Nanobody variants against the response regulator MtrA

A phenylalanine set among aliphatic side chains marks this site on the DNA-binding response regulator MtrA from Nitrososphaerota. It belongs to a hydrophobic helix with acidic residues at both ends, next to a short loop. The binder is a nanobody, and both chains are numbered sequentially, without an antibody numbering scheme. All structures and binding changes here are computed predictions, not laboratory measurements.

Target sequence: MTIRKILIIDDESDIAFVFKIILEEKGFVANVYNDPFIALSGYKPCYYALVMIDLRLPGMTGFELYNQLRKIDNITKICFLTSSEQFHKQYRSNEFQDFDPNLFIQKPVEITVLIDKITKIIEM

Starting nanobody: EVQLVESGGGLVQPGGSLRLSCVGSGRFFLYLTVGWYRQAPGQEPEFLARISRTGSTDYADSVKGRFTISRDLAKSTVYLQMDYLKPEDTAVYYCNARNSWLKLEAWGQGTQVTVSS

Predicted structure:
Amino acid sequence: MTIRKILIIDDESDIAFVFKIILEEKGFVANVYNDPFIALSGYKPCYYALVMIDLRLPGMTGFELYNQLRKIDNITKICFLTSSEQFHKQYRSNEFQDFDPNLFIQKPVEITVLIDKITKIIEM
Amino acid sequence: EVQLVESGGGLVQPGGSLRLSCVGSGRFFLYLTVGWYRQAPGQEPEFLARISRTGSTDYADSVKGRFTISRDLAKSTVYLQMDYLKPEDTAVYYCNARNSWLKLEAWGQGTQVTVSS
């Protein structure tokens, strides 16, 4: 049985840690980074089944982190967490207009809904 | 499931003090932000104070300097120390715990605080 690995990048450690516990109960391995620069420097290309990026991060946006990761990994699936629909619309008006809107997850989200969404993204 | 139980309410004279306790249960309680709110009859609920797991605190201006929130992670308890109480502090006081990323939220049943001569 292949263990699916998930990377979570979110500077709110209490919030991310709760979801890590939930993911591990469902048989995933979850790694959490609070600092996007540390996450990037330690990143292993093609290692994760999914990378989950909060759009608001200290020192860079989630889109900036995405662009950096895509320089070294153009295969691994990446989704975004956003705290507002306006953030989602604002980022979609830039060069990311073709970005699949199903890869954006609006907070707060029901646990069961979030698990469903990430499972569908992984299986795409 | 997170469950919260408040205690420590009662009758107190103006100028007096009370300490409210919020005992939390459930495996995620220690990772939630915990806050105190109050509601007098016919009024909207009023935010008073909140504390994160790391001990970061935030207070409403109406209670700053008189109320102190604290947290004992080992006892799964959050306290609201209320000093220099006034008749306008009379209300039902509620404990709330939440996670803003996930729809995880719990409320206690409330504890009555009455400030009267």

In the starting model, binder W101 and L102 of CDR3 both meet that phenylalanine, target F19. Binder W101 and K103 form backbone hydrogen bonds with V109 in the target loop, and binder L104 rests on target I111. From CDR1, F28 and Y31 cover the target helix between F17 and I22, while R27 pairs with target E25. From CDR2, R53 lies against target D14. This design is the first incumbent, meaning the best so far, on which a variant is built and against which it is judged.

Variant 1. W101E+L102V has a negative predicted effect. The tryptophan in CDR3 reaches target I8, I15, A16, F19, L81 and K107, whereas glutamate keeps only I15 and K107, along with the backbone bond to V109. Valine retains the leucine's partners and adds target I22, and binder R27 moves its salt bridge from target E25 to E24. Lost hydrophobic contact at 101 or the shorter side chain at 102 could be responsible, but the pair does not separate them. The starting design stays.

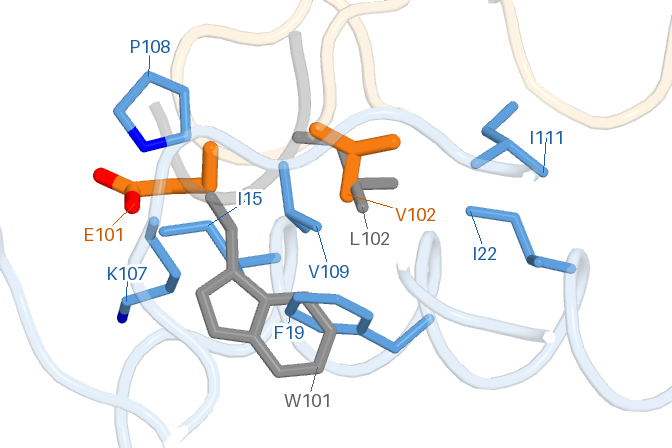
W101E+L102V near target I15, F19, I22 and K107, with old side chains gray, new ones orange and target residues blue. Here and below, any dashes link polar atoms that lie close in one sampled model; the text counts only contacts that most of the models share.

Variant 2. R53H+W101Y is expected to be a weaker binder than the incumbent. The model cannot place it reliably, so its new contacts are unknown. Histidine is shorter than arginine and mostly neutral, which may suit the acidic target D14 less well. Tyrosine keeps an aromatic ring at 101 but offers less surface to target I15 and F19. Neither mutation is kept.

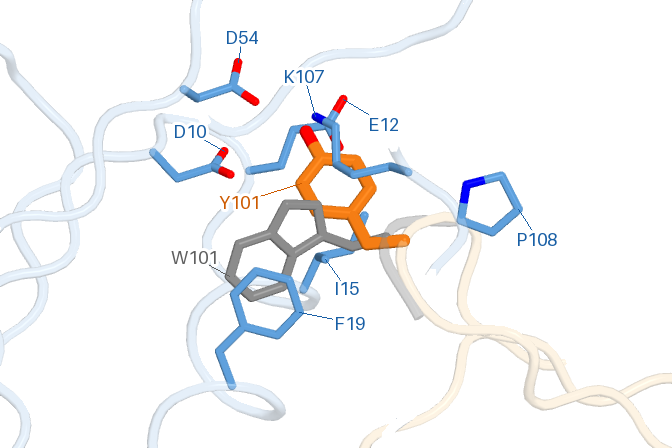
W101Y with target E12, I15, F19 and K107.

Variant 3. R27H+W101M is predicted to destabilize the complex severely, and the starting design remains the incumbent. The mutations remove the CDR1 arginine that pairs with target E25 and replace the broad indole in CDR3 with a narrow, flexible chain. Disturbing both loops at once is a plausible cause, though no dependable binding geometry is available to confirm it.

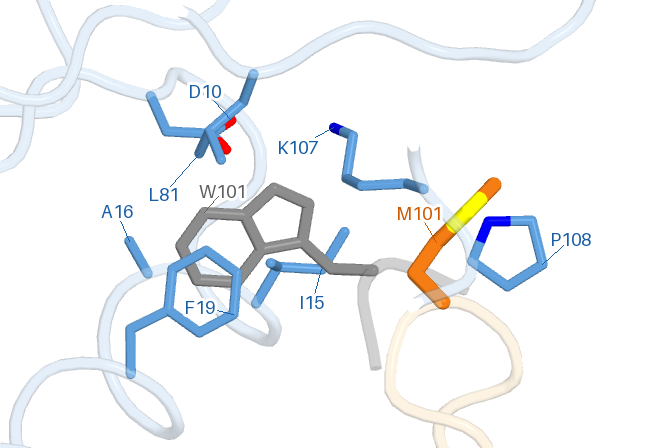
W101M among target I15, A16, F19 and L81.

Variant 4. With F28M+S100P+W101E, the modelled interaction gets stronger. Binder M28 keeps target V18 and I22 but gives up I21, which binder R27 takes over while switching its salt bridge to target E24. Binder R53 gains a salt bridge to target D14, and binder K103 loses its backbone bond to target V109. The proline only grazes target P108, so any benefit may come from stiffening CDR3. The glutamate again contacts just I15, K107 and the V109 backbone on the target. Since W101E also appears in variant 1, its own contribution is unclear, but the tryptophan's extensive packing is evidently dispensable in this setting. All three mutations enter the incumbent.

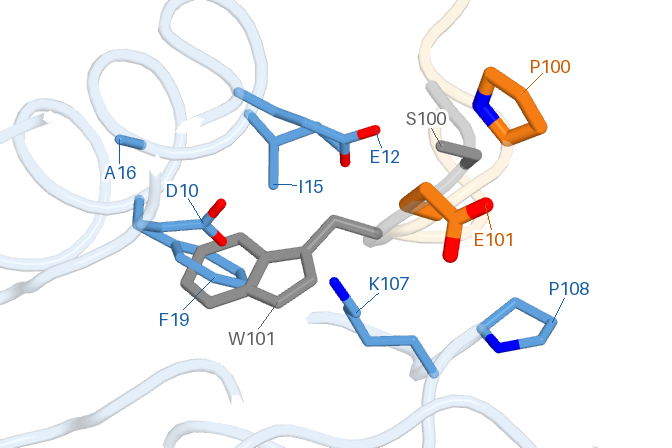
S100P+W101E beside target I15, F19, K107 and P108.

Variant 5. R53Y+L104I leaves predicted binding about unchanged. Tyrosine trades the salt bridge with target D14 for a hydrogen bond to that residue's backbone, and it lies against both S13 and D14. At the far end of the CDR3 contact, isoleucine only brushes target V18 and I111, where leucine sits firmly on I111. The changes may be individually neutral or may cancel. The incumbent is retained.

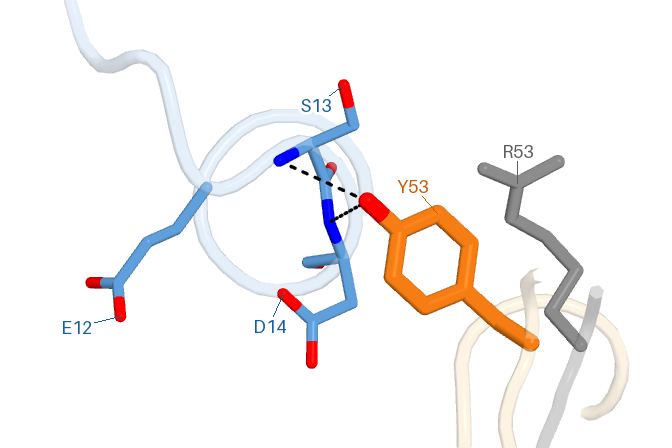
R53Y next to target E12, S13 and D14.

Variant 6. P100Y+L102A+K103W is far inferior by the score and is dropped. Its placement is uncertain, leaving only the old contacts to reason from. Alanine probably cannot fill the leucine's space among target V18, F19 and I111. CDR3 also loses the proline's constraint and must fit a bulky indole where lysine runs along target P108, V109 and E110.

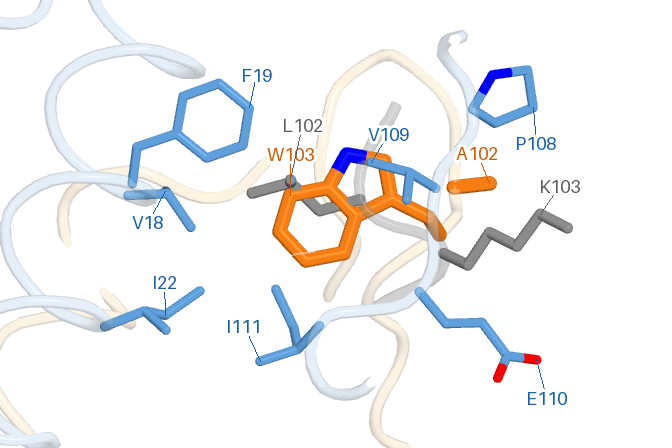
L102A+K103W laid onto the earlier design's pose, with target V18, F19, E110 and I111.

Variant 7. The predicted effect of Y31F+L32V+L102W is negative. Binder F31 adds target D14 and V18 to the tyrosine's F17 and I21, while position 32 loses its faint contact with target V18. Binder W102 reaches target I22, V109 and L114 but leaves I111. Meanwhile binder M28 comes off target I22, and binder L104 comes off target I111. The indole may be large enough to displace its neighbors, so that contacts gained at one position are paid for elsewhere. The incumbent stands.

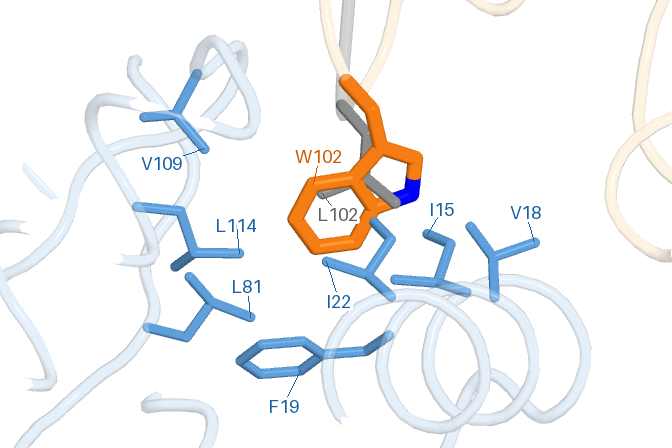
L102W surrounded by target V18, F19, I22, V109 and L114.

Variant 8. Y31D+R53I+K103R is expected to be a much weaker binder and is not carried forward. The model settles on no reliable arrangement. Aspartate puts a negative charge where the CDR1 tyrosine covers the nonpolar target F17 and I21, and isoleucine cannot preserve the CDR2 salt bridge to target D14. Both seem likelier liabilities than the conservative change at 103, although none is tested alone.

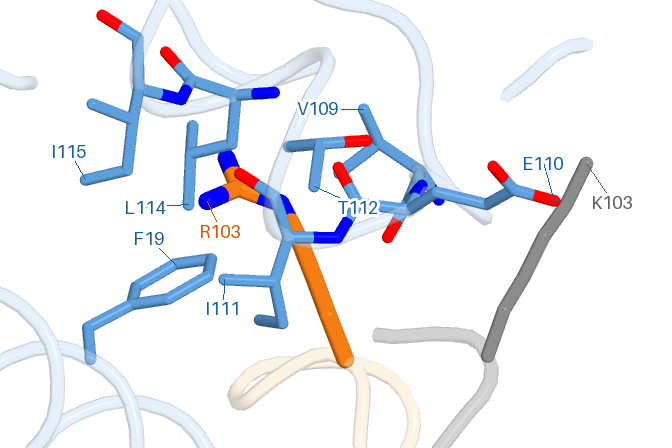
K103R superimposed on the earlier design's pose, near target V109, E110 and I111.

Variant 9. Under Y31W+L102A, the modelled interaction gets much weaker, so the incumbent holds. New contacts cannot be assigned with confidence. As in variant 6, alanine at 102 accompanies a large loss, consistent with target V18, F19 and I111 needing a substantial hydrophobic partner. The larger ring at 31 may also crowd the target helix around F17 and I21.

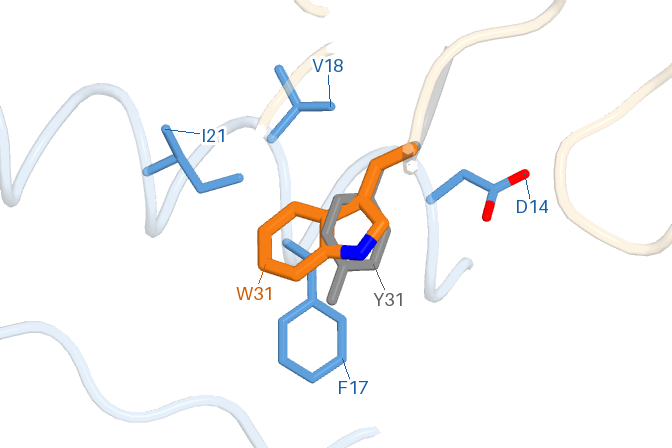
Y31W placed on the earlier design's pose, facing target D14, F17, V18 and I21.

Variant 10. Y31R+L102Y has a strongly negative predicted effect and is set aside. Both mutations bring polar groups to nonpolar surfaces: a charged guanidinium near target F17 and I21, and a hydroxyl near target V18, F19 and I111. Burying either without a hydrogen-bonding partner is generally costly. That explanation is tentative, because the modelled complex is too uncertain to inspect.

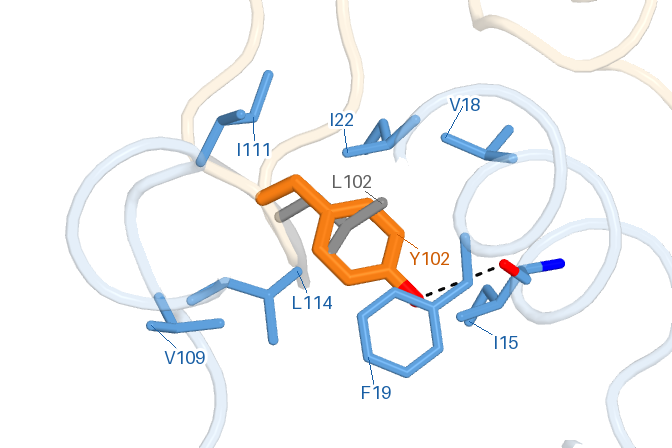
L102Y with target V18, F19, I22, I111 and L114.

Variant 11. E101W+K103R is inferior by the score. It restores the starting tryptophan, but no trustworthy structure shows whether the original packing returns. Glutamate may be the better neighbor for the positive target K107, or the indole may fit poorly after the binder's new proline. Arginine could also disturb the fit along target P108 to E110. The incumbent keeps E101 and K103.

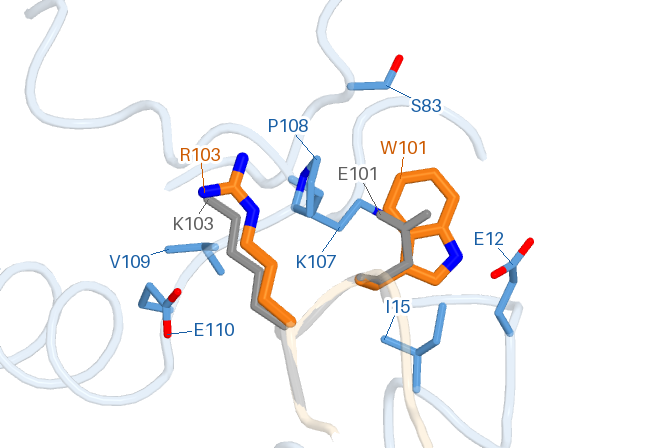
E101W+K103R along target I15, K107, P108, V109 and E110.

Variant 12. R27H+M28V+N99Y is predicted to destabilize the complex greatly, and none of it is kept. The binding mode is unresolved. Histidine is unlikely to maintain the arginine's salt bridge to target E24, and valine has less reach than methionine toward target V18 and I22. Tyrosine adds bulk where asparagine skims target D14, I15 and V18. R27H also accompanies the large loss in variant 3, which casts suspicion on it without isolating it.

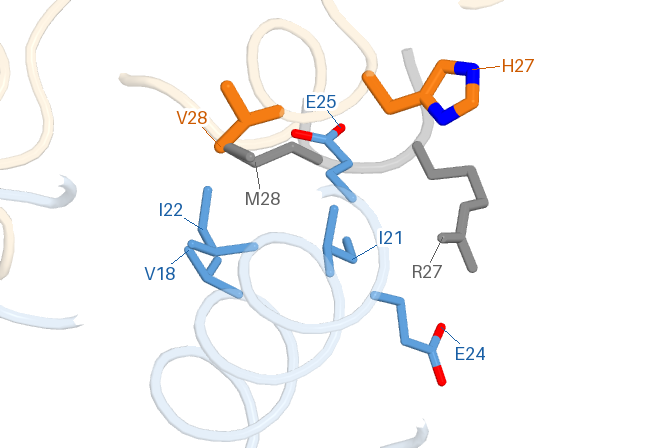
R27H+M28V opposite target V18, I21, I22, E24 and E25.

Variant 13. L30K+L102F is expected to be a stronger binder. Phenylalanine keeps target V18 and F19, gives up I111, and gains I15, I22 and L114. Binder M28 loses target I22, as it does with tryptophan at 102, but this time binder L104 stays on target I111. Position 30 in CDR1 has no persistent target contact before or after. The likelier contributor is therefore F102, whose ring may fill the hydrophobic pocket without tryptophan's bulk or tyrosine's hydroxyl. Both mutations pass into the incumbent.

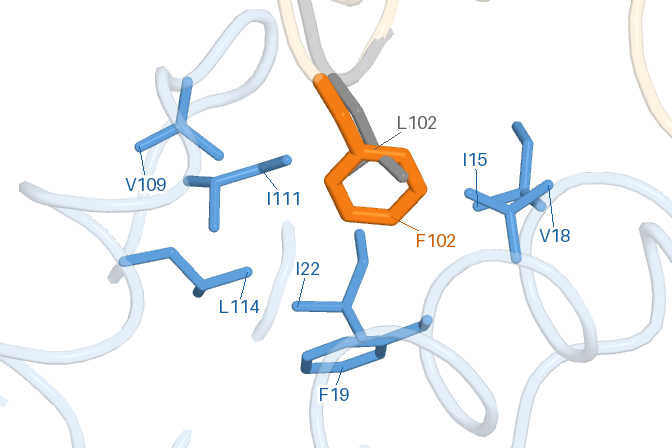
L102F among target I15, V18, F19, I22 and L114.

Variant 14. Y31G+L104I is predicted to stabilize the complex and becomes the incumbent. Glycine gives up the tyrosine's packing against target F17, V18 and I21, making only glancing contact with the helix. Binder K30 and R53 now both settle on target F17, although R53 loses its salt bridge to target D14. Isoleucine contacts target I111 just as leucine does. Removing the ring, or freeing the CDR1 backbone, may let the neighboring side chains close in on the helix, though a contribution from L104I cannot be excluded.

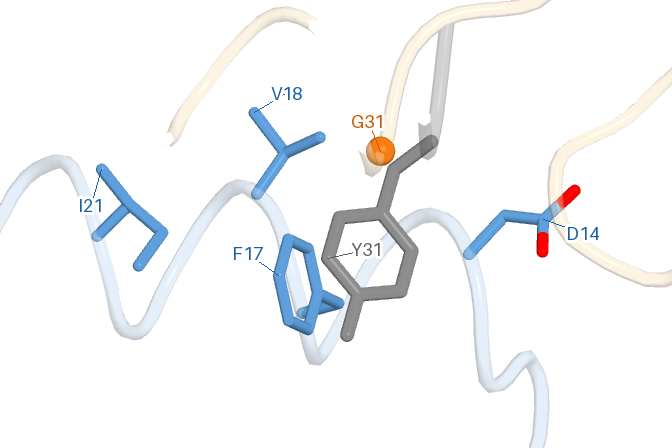
Y31G beside target D14, F17, V18 and I21.

Variant 15. For S56N+N99R, the predicted effect is positive. Asparagine at 99 scarcely reaches target D14, I15 and V18, while arginine lies against all three and forms a salt bridge with D14. Its long aliphatic stem suits the nonpolar helix face, and its tip gives the aspartate a charged partner again. Position 56 in CDR2 makes no lasting target contact in either form, so N99R probably accounts for the gain. Both are carried forward.

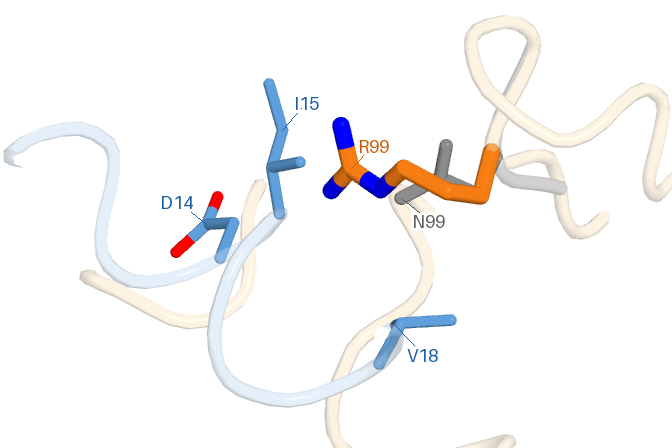
N99R with target D14, I15 and V18.

Variant 16. With G31Y+E101W, the modelled interaction becomes far weaker. Both restored residues find partners: tyrosine covers target D14, F17, V18 and I21, and tryptophan adds packing against target L81 and V109 while keeping the backbone bond. Binder R53 even regains its salt bridge to target D14. However, binder K30 and R53 leave target F17, and binder M28 leaves target V18. The two large rings may prop the surfaces apart, but the contacts alone do not explain so large a loss. The incumbent is unchanged.

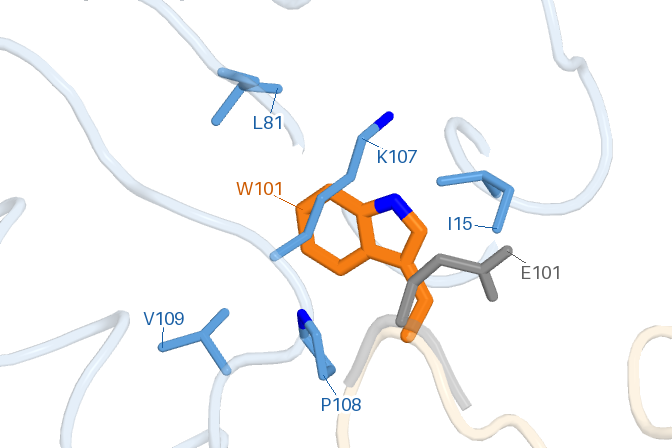
E101W near target I15, L81, K107 and V109.

Variant 17. G31I+S52A+I104R is much inferior by the score and is discarded. No credible docked geometry emerges. Isoleucine returns bulk to position 31 near target F17, alanine removes a CDR2 hydroxyl close to target D14, and arginine brings a charge to the hydrophobic target I111. Any of these could contribute.

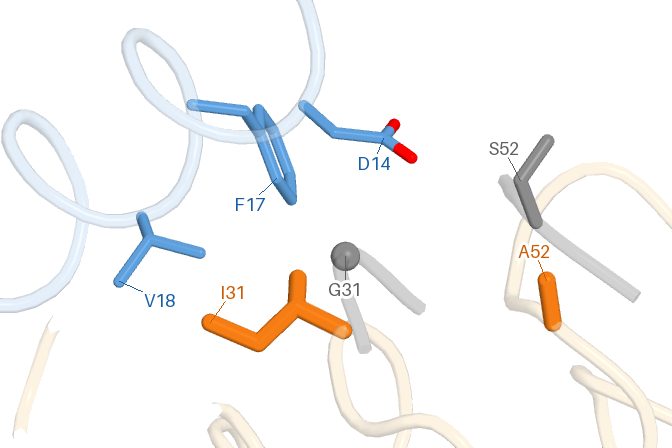
G31I+S52A by target D14, F17 and V18.

The best design overall is variant 15, which carries F28M+L30K+Y31G+S56N+N99R+S100P+W101E+L102F+L104I relative to the start. It is expected to be a much stronger binder than the starting nanobody, and its interface is modelled with confidence.

Final nanobody: EVQLVESGGGLVQPGGSLRLSCVGSGRMFKGLTVGWYRQAPGQEPEFLARISRTGNTDYADSVKGRFTISRDLAKSTVYLQMDYLKPEDTAVYYCNARRPEFKIEAWGQGTQVTVSS

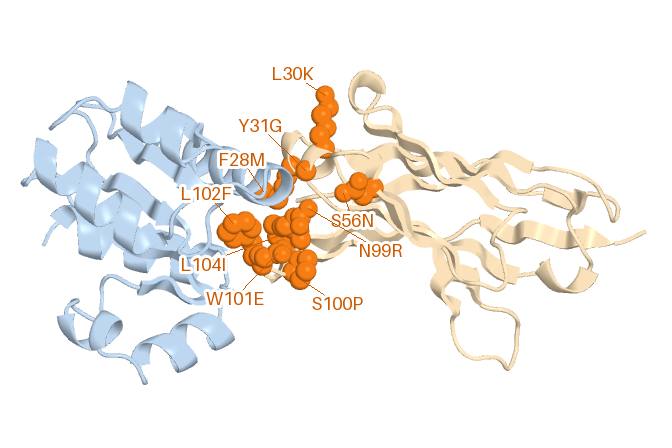
The whole final complex, with the target pale blue, the binder pale orange and side chains that differ from the start as orange spheres.

The predictions favor a hydrophobic center with positive charges at its edges. At the center, binder position 102 does best with phenylalanine, set among target I15, V18, F19, I22 and L114. It is supported by binder M28 on target V18 and I21, and by an aliphatic residue at binder position 104 on target I111. Arginines at binder positions 27 and 99 pair with target E24 and D14 at opposite ends of the helix. Along the target loop, binder E101 follows a proline, lies against target K107 and bonds to the V109 backbone, while binder K103 covers target P108 to E110. Glycine at binder position 31 appears to leave room for K30 and R53 to reach target F17.

The predictions disfavor variants with alanine, valine, tyrosine or tryptophan at binder position 102, histidine at 27, or a charge at 31 or 104. They also disfavor returning bulk to 31 and 101 once the surrounding loops have changed. Because every mutation is tested in combination, these preferences are inferences, but together they suggest filling the pocket at target F19 and avoiding large side chains that push their neighbors off the target.